# Design review: a nanobody against FlgD

The target is FlgD, the basal-body rod modification protein from Hyphomicrobiales.

Target sequence, numbered along the chain: MAVDATSSVTSSTSTSSSSSAQSKATLNYDNFLQLLIAQMKNQDPTDPMDASEQVAQLATFSQVEQTIQTNTKLDTLLASSSLTQASSYVGKYMESADGTVKGVIDSVKVYSDGIIATTTDGDKILVQAGITVADEAPSSSS

Starting nanobody, also numbered sequentially: QVQLVESGGGLVQAEGSLRLSCLVSGDISIYLLMGWYRQAPGKQREFVARIFVDGSTQYADSVRGRFTISKDNSKKTLYLQMGSLQPEDTAVYYCRLEGSSSYWGQGTQVTVSS

A model of the two together, with the target as the first chain:
Amino acid sequence: MAVDATSSVTSSTSTSSSSSAQSKATLNYDNFLQLLIAQMKNQDPTDPMDASEQVAQLATFSQVEQTIQTNTKLDTLLASSSLTQASSYVGKYMESADGTVKGVIDSVKVYSDGIIATTTDGDKILVQAGITVADEAPSSSS
Amino acid sequence: QVQLVESGGGLVQAEGSLRLSCLVSGDISIYLLMGWYRQAPGKQREFVARIFVDGSTQYADSVRGRFTISKDNSKKTLYLQMGSLQPEDTAVYYCRLEGSSSYWGQGTQVTVSS
Repeated sequence: MAVDATSSVTSSTSTSSSSSAQSKATLNYDNFLQLLIAQMKNQDPTDPMDASEQVAQLATFSQVEQTIQTNTKLDTLLASSSLTQASSYVGKYMESADGTVKGVIDSVKVYSDGIIATTTDGDKILVQAGITVADEAPSSSS
Repeated sequence: QVQLVESGGGLVQAEGSLRLSCLVSGDISIYLLMGWYRQAPGKQREFVARIFVDGSTQYADSVRGRFTISKDNSKKTLYLQMGSLQPEDTAVYYCRLEGSSSYWGQGTQVTVSS
């Protein structure tokens, strides 16, 4: 009798439609929580489990889980904030912080530590403190 | 923690050449924009050249065709090759690095005699 372990792999591919890193972390947490709940439901008052050991393991796991969730949420916030900033600049008039480059923004590119905007003329502007952003170019801009 | 050290300045005769270098040190992982500015006596600091992370460059009209900016990311060094130098190019040249923060070097003197 061959146990068909490959059929369970086929089932797992249908659940990968969400973000795989977040899904894996969530599945691990849910599995641990279900094990803990099952232990609590079956806890016999006369059988003192090493609750301090279980709490210590849970506390360690909870710290790691919170760190993973925090890092994931930070990545999501950074990506969302950068995309929102970048999209808001397209079509706007922008002047560089030193005033040497001016123009209407055609596109933007997001880097890990900043945003670089490209004007319709192909000039580039680093998005930083001191830039000027407006809905339209001034009529006398050069 | 981030420091910019310029070198390569000096006295040169008109129509001569110099190459300036700017070494970047410190805890910085990406150089979105690097550039050179200059300040002649009695004048405001003015833009000379800049280079973006993707290698695209911009030049002031006064130096276009004579100066070439380049960088070497592995050596964390910015270069300015200055050719056909004229006395009006005499100034203190400053390296600048921009990204999440902005940094300046202390400057290197370039003097062009006729």

The structures and outcomes below are all computed, read from predicted complexes and their interfaces; none was measured.

## 1. Phe52→Tyr + Glu98→Asp

Phe52, in the binder's CDR2, lay against the target's Ile116 and Lys124. Glu98, in CDR3, hydrogen-bonded to the target's Gln128. The Phe52→Tyr + Glu98→Asp mutation was predicted to boost affinity for the target, and both replacements were carried into the baseline.

Tyr52 kept both of the old contacts and added a hydrogen bond to the backbone of target Lys124. Asp98 kept the bond to Gln128 and also rested on target Leu126. The likely reason is that tyrosine's hydroxyl added a polar contact without giving up the ring, though the two changes were not separated.

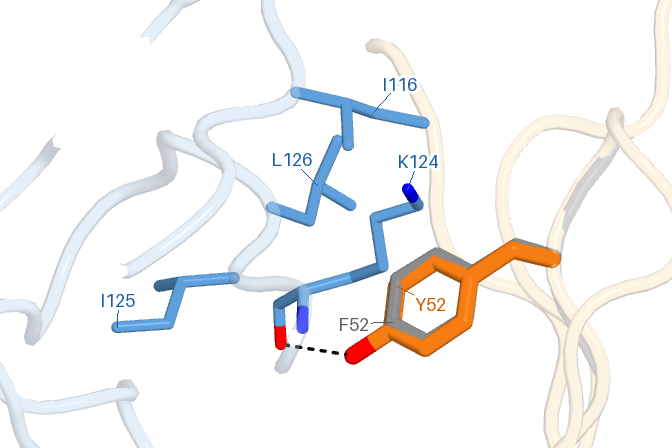
Phe52→Tyr beside target residues Ile116, Lys124, Ile125 and Leu126, with the old side chain in gray, the new one in orange and the target in blue. Only one of the repeated predictions is pictured each time, with dashes for its possible hydrogen bonds; only those that persist from model to model count as bonds in the text.

## 2. Gln58→Leu + Ser102→Leu

In the baseline, the side chain of CDR2 residue Gln58 sat loosely near the target's Thr100 and Val101, and Ser102 in CDR3 made slight contact with target Gln128. The Gln58→Leu + Ser102→Leu variant was a drop, modelled to bind the target worse, so the baseline stood.

Leu58 made only light contact with target Val101 and Asp123, and Leu102 had no lasting contact with the target. Binder Tyr52 also lost its hold on target Ile116. Leucine cannot hydrogen-bond through its side chain, which probably suited these polar surroundings poorly.

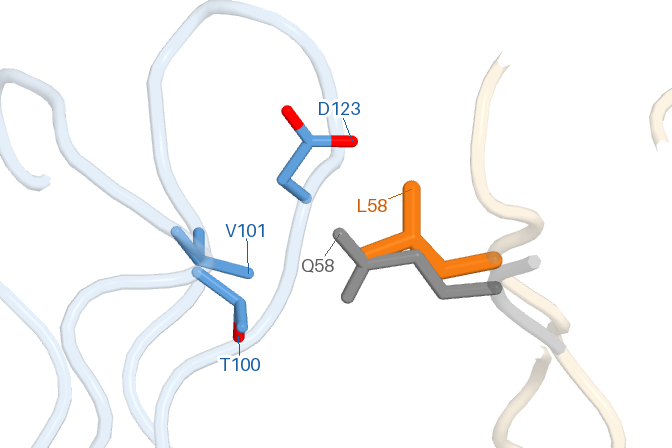
Gln58→Leu near target residues Thr100, Val101 and Asp123.

## 3. Leu33→Tyr + Asp54→Asn

Leu33, in CDR1, packed against target Leu126. Asp54, in CDR2, formed a salt bridge with target Lys124. Leu33→Tyr + Asp54→Asn was likely a severe setback by prediction, and neither replacement was kept.

The model no longer settled on a trustworthy placement for the binder, so no new contacts could be read. Asparagine is close to aspartate in size but carries no charge, so the salt bridge to Lys124 could not form. That may explain part of the loss, but the larger Tyr33 changed at the same time.

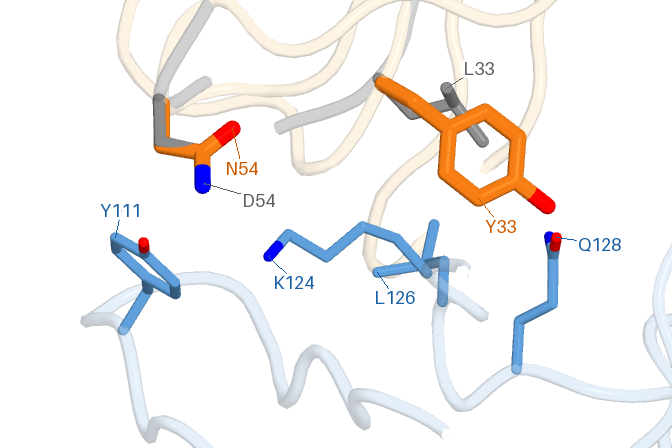
Leu33→Tyr and Asp54→Asn, laid onto the earlier design's pose, with target residues Tyr111, Lys124, Leu126 and Gln128.

## 4. Arg96→Tyr + Ser100→Gly

Both positions are in CDR3. Arg96 lightly touched target Gln128, while the backbone of Ser100 hydrogen-bonded with the backbone of target Asp113. The Arg96→Tyr + Ser100→Gly mutation was predicted to compromise affinity for the target, and the baseline was unchanged.

Tyr96 still had only slight contact with Gln128. Gly100 stayed near Asp113 but lost the backbone hydrogen bond, and binder Tyr52 came away from target Ile116. Glycine is more flexible than serine, which may have loosened this stretch of the loop.

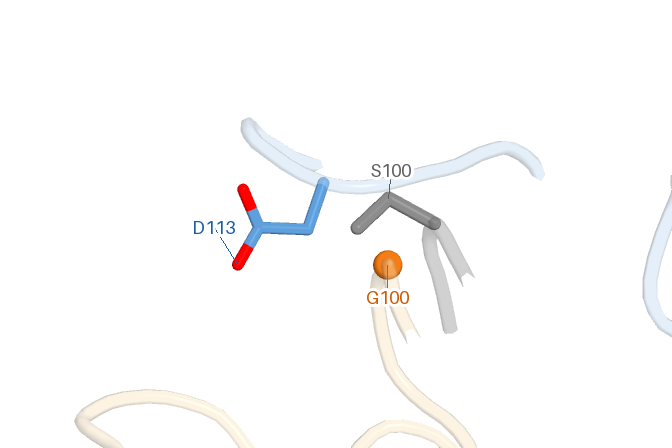
Ser100→Gly beside target residue Asp113.

## 5. Arg50→Ile + Tyr52→Trp

Arg50, in CDR2, formed a salt bridge with the target's Asp98 and a hydrogen bond to its Thr100, both in a loop. Tyr52 packed on target Ile116 and Lys124 and hydrogen-bonded to the Lys124 backbone. The Arg50→Ile + Tyr52→Trp variant was a clear drop, expected to bind the target far worse, and was set aside.

The predicted complex lost its confident arrangement, leaving no replacement contacts to describe. Isoleucine has no charge with which to answer target Asp98, a probable contributor. Whether the bulkier Trp52 also did harm could not be told from this pair.

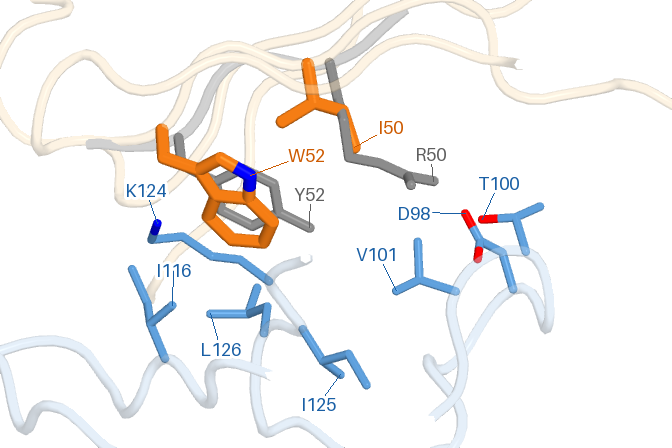
Arg50→Ile and Tyr52→Trp with target residues Asp98, Thr100, Val101, Ile116, Lys124, Ile125 and Leu126.

## 6. Ser56→Tyr + Gly99→Tyr

Ser56, in CDR2, only grazed target Lys124. Gly99, in CDR3, was close to target Asp113 and Leu126 without packing firmly on either. Ser56→Tyr + Gly99→Tyr was likely a setback by prediction, so the baseline kept both original residues.

Tyr56 did gain contacts, packing on target Asp123 and Lys124 and hydrogen-bonding to Asp123. Tyr99 packed on target Asp113, while binder Ile30 lost its own contact there. The bulk of Tyr99 may have crowded that area, but the contacts alone do not settle why the pair fared worse.

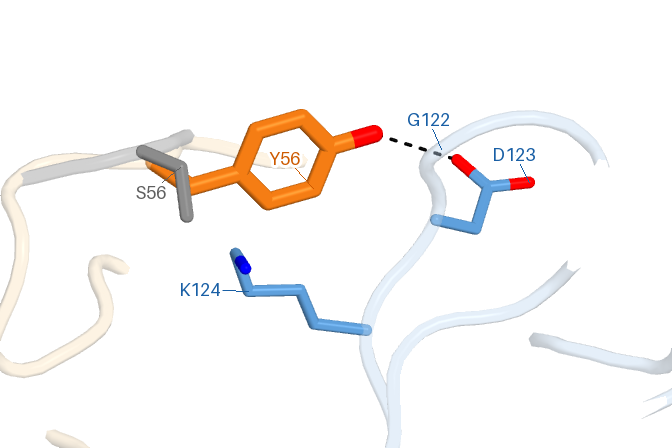
Ser56→Tyr beside target residues Gly122, Asp123 and Lys124.

## 7. Leu32→Met + Ser56→Tyr

Leu32, in CDR1, was buried among the target's Tyr111, Asp113, Gly114, Ile116 and Leu126. Ser56 still had its slight contact with target Lys124. The Leu32→Met + Ser56→Tyr mutation was predicted to boost affinity for the target, and both replacements joined the baseline.

Met32 kept all five of leucine's contacts. Tyr56 packed on target Asp123 and Lys124, with hydrogen bonds to Asp123 and to the backbone of Gly122. Binder Gln58 gained a hydrogen bond to target Asp123, and binder Asp98 shifted its packing from target Leu126 to Gln128. Tyrosine's ring and hydroxyl plausibly filled a spot that serine was too small to use, although methionine's share was not isolated.

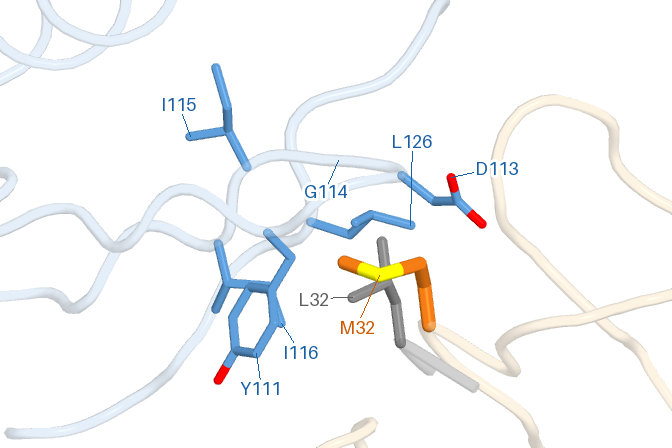
Leu32→Met among target residues Tyr111, Asp113, Gly114, Ile115, Ile116 and Leu126.

## 8. Asp54→Thr + Tyr56→Arg

Asp54 held its salt bridge with target Lys124. Beside it in CDR2, Tyr56 packed on target Asp123 and Lys124 and hydrogen-bonded to Asp123 and the Gly122 backbone. The Asp54→Thr + Tyr56→Arg variant was a steep drop, computed to bind the target far worse, and the baseline stayed put.

No reliable pose emerged, so the new side chains' contacts remain unknown. Threonine is uncharged and could not restore the salt bridge to Lys124, which probably mattered. Arg56 changed the neighboring site too, so the blame cannot be divided.

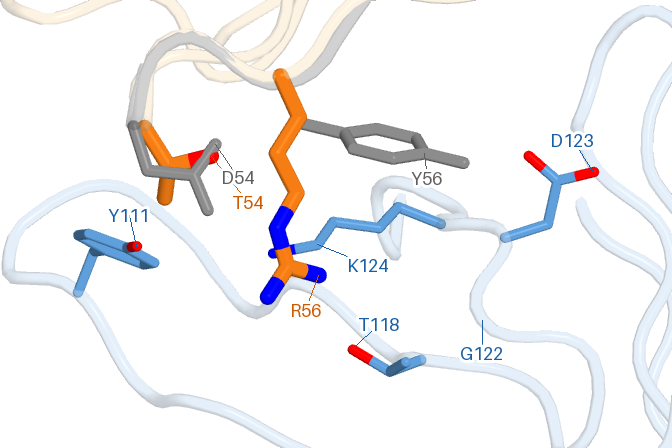
Asp54→Thr and Tyr56→Arg, laid onto the earlier design's pose, with target residues Tyr111, Thr118, Gly122, Asp123 and Lys124.

## 9. Tyr56→Asp + Gly99→Pro

Tyr56 had the same packing and hydrogen bonds across target Gly122, Asp123 and Lys124, while Gly99 made faint contact with target Leu126. Tyr56→Asp + Gly99→Pro was likely a major setback by prediction, and neither replacement was adopted.

Asp56 formed a new salt bridge with target Lys124 but lost its contacts with Gly122 and Asp123. Pro99 lay lightly against target Leu126 and Gln128. Elsewhere, binder Ile30 left target Asp113, and hydrogen bonds from binder Gln58 to Asp123 and from binder Asp98 to Gln128 disappeared. The added charge pairing apparently did not make up for these losses; proline's rigidity may have contributed.

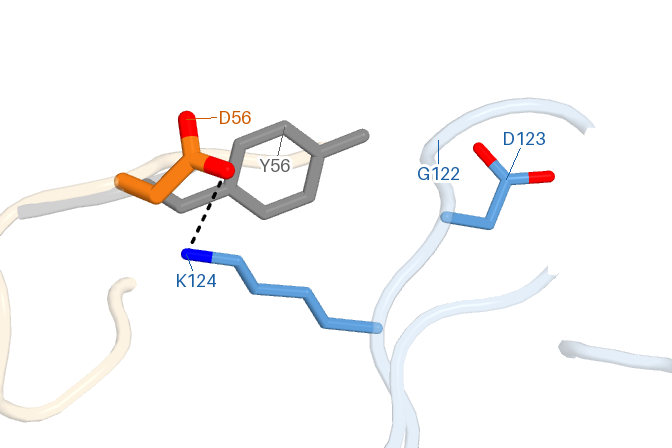
Tyr56→Asp beside target residues Gly122, Asp123 and Lys124.

## 10. Ile30→Gly + Tyr56→Thr

Ile30, in CDR1, packed on target Asp113, and Tyr56 kept its contacts with target Gly122, Asp123 and Lys124. The Ile30→Gly + Tyr56→Thr mutation was predicted to compromise affinity for the target severely, leaving the baseline as it was.

Gly30 had little contact with Asp113. Thr56 still packed on Lys124 but no longer reached Gly122 or Asp123. Three other binder contacts went as well: Tyr52 on target Ile116, Gln58 to target Asp123, and the packing of Asp98 on target Gln128. Both new side chains are smaller, so lost contact surface is a reasonable explanation for the pair.

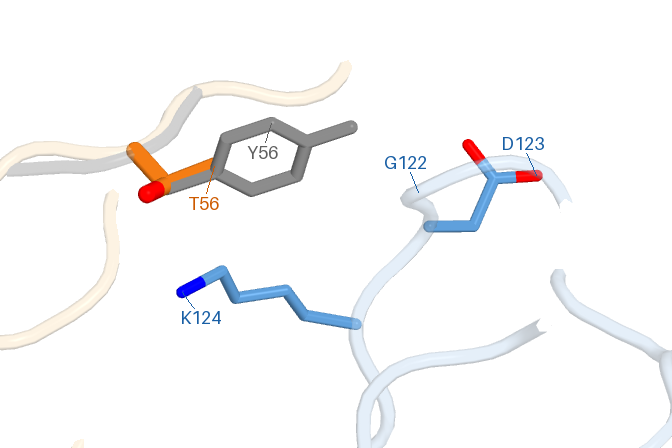
Tyr56→Thr beside target residues Gly122, Asp123 and Lys124.

## 11. Arg50→Leu + Asp54→Met

Two charged CDR2 residues changed together. Arg50 paired with target Asp98 and hydrogen-bonded to target Thr100; Asp54 paired with target Lys124. The Arg50→Leu + Asp54→Met variant was a heavy drop, modelled to bind the target far worse, and was not carried forward.

The prediction gave no dependable binding arrangement. Leucine and methionine are both uncharged, so neither salt bridge could be rebuilt. That is the likeliest reason, though the pair does not show which loss weighed more.

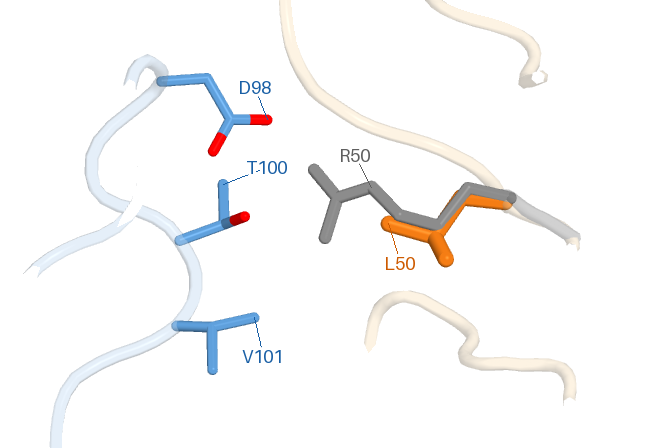
Arg50→Leu, laid onto the earlier design's pose, near target residues Asp98, Thr100 and Val101.

## 12. Leu33→Phe + Tyr52→His

Leu33 packed on target Leu126. Tyr52 covered target Ile116 and Lys124 and hydrogen-bonded to the Lys124 backbone. Leu33→Phe + Tyr52→His was likely a profound setback by prediction, and the baseline retained Leu33 and Tyr52.

The binder's position became too uncertain to assign contacts. Phenylalanine is bulkier than leucine, and histidine is more polar than the aromatic residues that had worked at position 52. Either change could have disturbed the fit; the pair does not separate them.

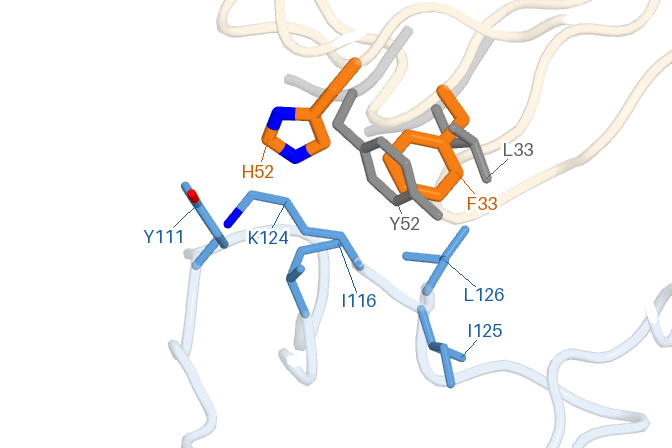
Leu33→Phe and Tyr52→His with target residues Tyr111, Ile116, Lys124, Ile125 and Leu126.

## 13. Tyr56→Lys + Asp98→Thr

Tyr56 bridged target Gly122, Asp123 and Lys124. Across the interface, binder Asp98 packed on and hydrogen-bonded to target Gln128. The Tyr56→Lys + Asp98→Thr mutation was predicted to compromise affinity for the target badly, and both original residues stayed in the baseline.

With no credible pose, what Lys56 and Thr98 touched could not be determined. Lysine lacks tyrosine's aromatic ring, a likely cost at position 56, but the simultaneous loss of Asp98 prevents a firm assignment.

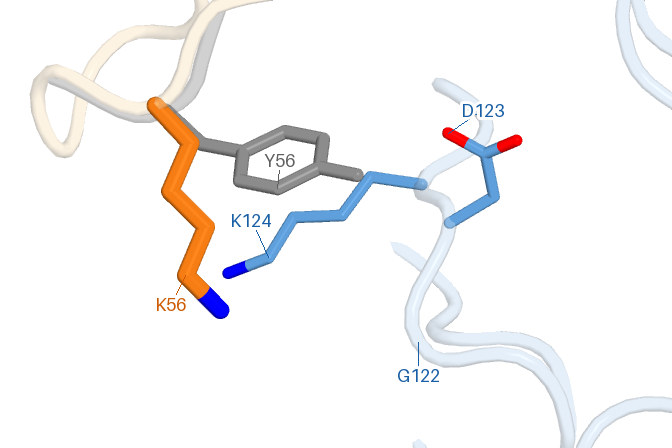
Tyr56→Lys, laid onto the earlier design's pose, near target residues Gly122, Asp123 and Lys124.

## 14. Ile30→Met + Asp54→Gln

Ile30 packed on target Asp113, and Asp54 supplied the salt bridge to target Lys124. The Ile30→Met + Asp54→Gln variant was a sharp drop, expected to bind the target far worse, so the baseline did not move.

The model failed to dock the binder with any assurance. Glutamine is polar but uncharged and cannot replace aspartate's salt bridge, which offers a probable reason. The effect of Met30 remains unresolved.

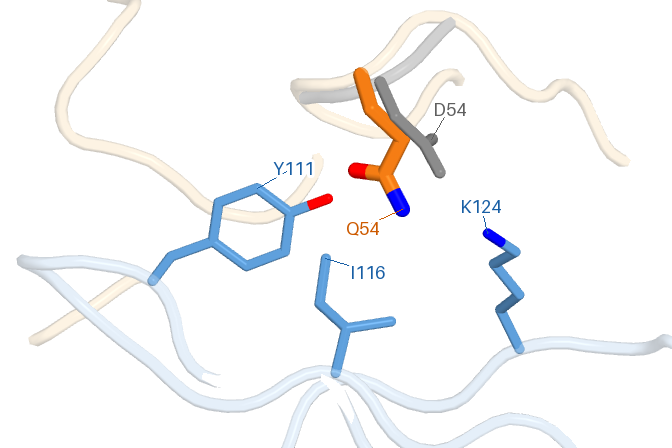
Asp54→Gln, laid onto the earlier design's pose, near target residues Tyr111, Ile116 and Lys124.

## 15. Leu33→Val + Tyr52→Phe

Leu33 packed on target Leu126. Tyr52 packed on target Ile116 and Lys124 and hydrogen-bonded to the Lys124 backbone. Leu33→Val + Tyr52→Phe was likely an improvement by prediction, and both replacements entered the baseline.

Val33 still packed on Leu126. Phe52 kept its packing but gave up the hydrogen bond. In CDR3, binder Ser100 gained a hydrogen bond to target Asp113, and binder Asp98 moved its packing from target Gln128 back to Leu126; Ile30 lost its contact with Asp113. The smaller valine may have eased the fit, but the mixed gains and losses do not fully explain the result.

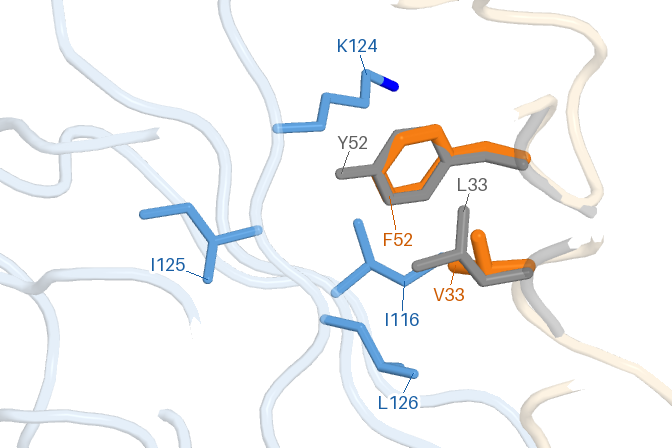
Leu33→Val and Tyr52→Phe with target residues Ile116, Lys124, Ile125 and Leu126.

## 16. Gly99→Pro + Ser100→Val

Gly99 only brushed target Asp113. Its neighbor Ser100 hydrogen-bonded to Asp113 through both its backbone and its side chain. The Gly99→Pro + Ser100→Val mutation was predicted to compromise affinity for the target, and the baseline was retained.

Pro99 made marginal contact with target Leu126 and Gln128, while Val100 had no steady contact at all. Binder Asp98 also stopped packing on Leu126. Valine's side chain cannot hydrogen-bond, which fits the loss at Asp113, although rigid Pro99 may have shifted the loop as well.

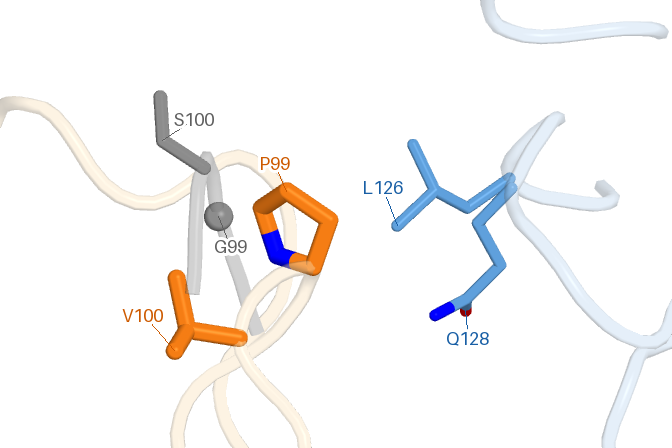
Gly99→Pro and Ser100→Val near target residues Leu126 and Gln128, with the old binder laid onto the new pose.

## 17. Phe52→Asp + Ser102→Gly

Phe52 packed on target Ile116 and Lys124, and Ser102 had minor contact with target Gln128. The Phe52→Asp + Ser102→Gly variant was a pronounced drop, computed to bind the target far worse, and neither replacement was kept.

No binding pose could be trusted. Aspartate has neither the ring nor the greasy surface that phenylalanine offered to Ile116, a likely reason for the loss, though Gly102 was present too.

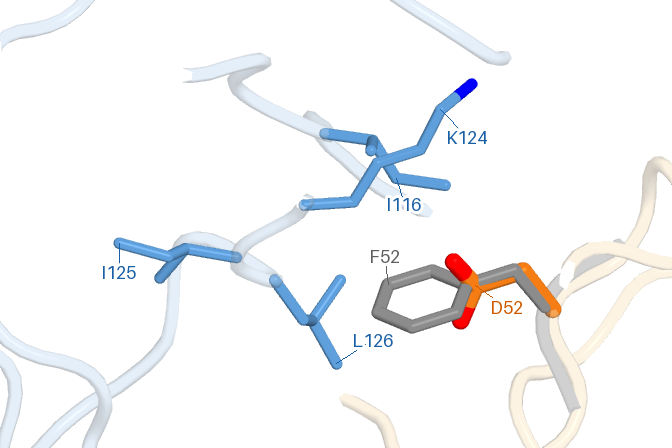
Phe52→Asp, laid onto the earlier design's pose, near target residues Ile116, Lys124, Ile125 and Leu126.

## The best design

The best design was the mutant from section 15. Relative to the start it carried Leu32→Met, Leu33→Val, Ser56→Tyr and Glu98→Asp, with position 52 back to its original Phe. It was predicted to bind far better than the starting nanobody.

Final nanobody sequence: QVQLVESGGGLVQAEGSLRLSCLVSGDISIYMVMGWYRQAPGKQREFVARIFVDGYTQYADSVRGRFTISKDNSKKTLYLQMGSLQPEDTAVYYCRLDGSSSYWGQGTQVTVSS

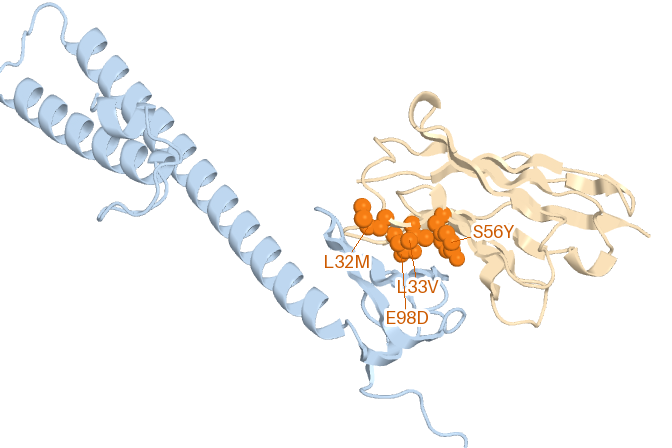
The whole final complex, with the target in pale blue, the binder in pale orange and the side chains that differ from the start as orange spheres.

## What this target wants from a binder

The predictions favor a greasy center framed by matched charges. At the center, binder position 32 accepted Leu or Met against target Tyr111, Gly114 and Leu126. Position 33 accepted Leu or the smaller Val, while mutants with Tyr or Phe there failed. Position 52 worked as Phe or Tyr over target Ile116 and Lys124; Trp, His and Asp appeared only in failures, each with a second replacement.

Around that center, the predictions favor keeping Arg50 for target Asp98 and Asp54 for target Lys124. Every uncharged substitute tried at either position came with a large predicted loss, but always alongside another change. Position 56 favored Tyr, which reached target Asp123 and Lys124. Asp, Thr, Arg and Lys all accompanied large losses there, so charge alone seems a poor substitute for the ring.

In CDR3, the predictions favor a short acidic residue at 98, near target Leu126 and Gln128, and Ser100 bonded to target Asp113. Gly99 is best left alone: mutants with Tyr or Pro there did worse, though never as single changes. Gln58 also looks worth keeping for its polar contacts with target Asp123 and Lys124. The main things to avoid are uncharged residues at 50 and 54, extra bulk at 33, and the loss of the aromatic ring at 52 or 56. Testing these positions one at a time would show which of the paired effects hold.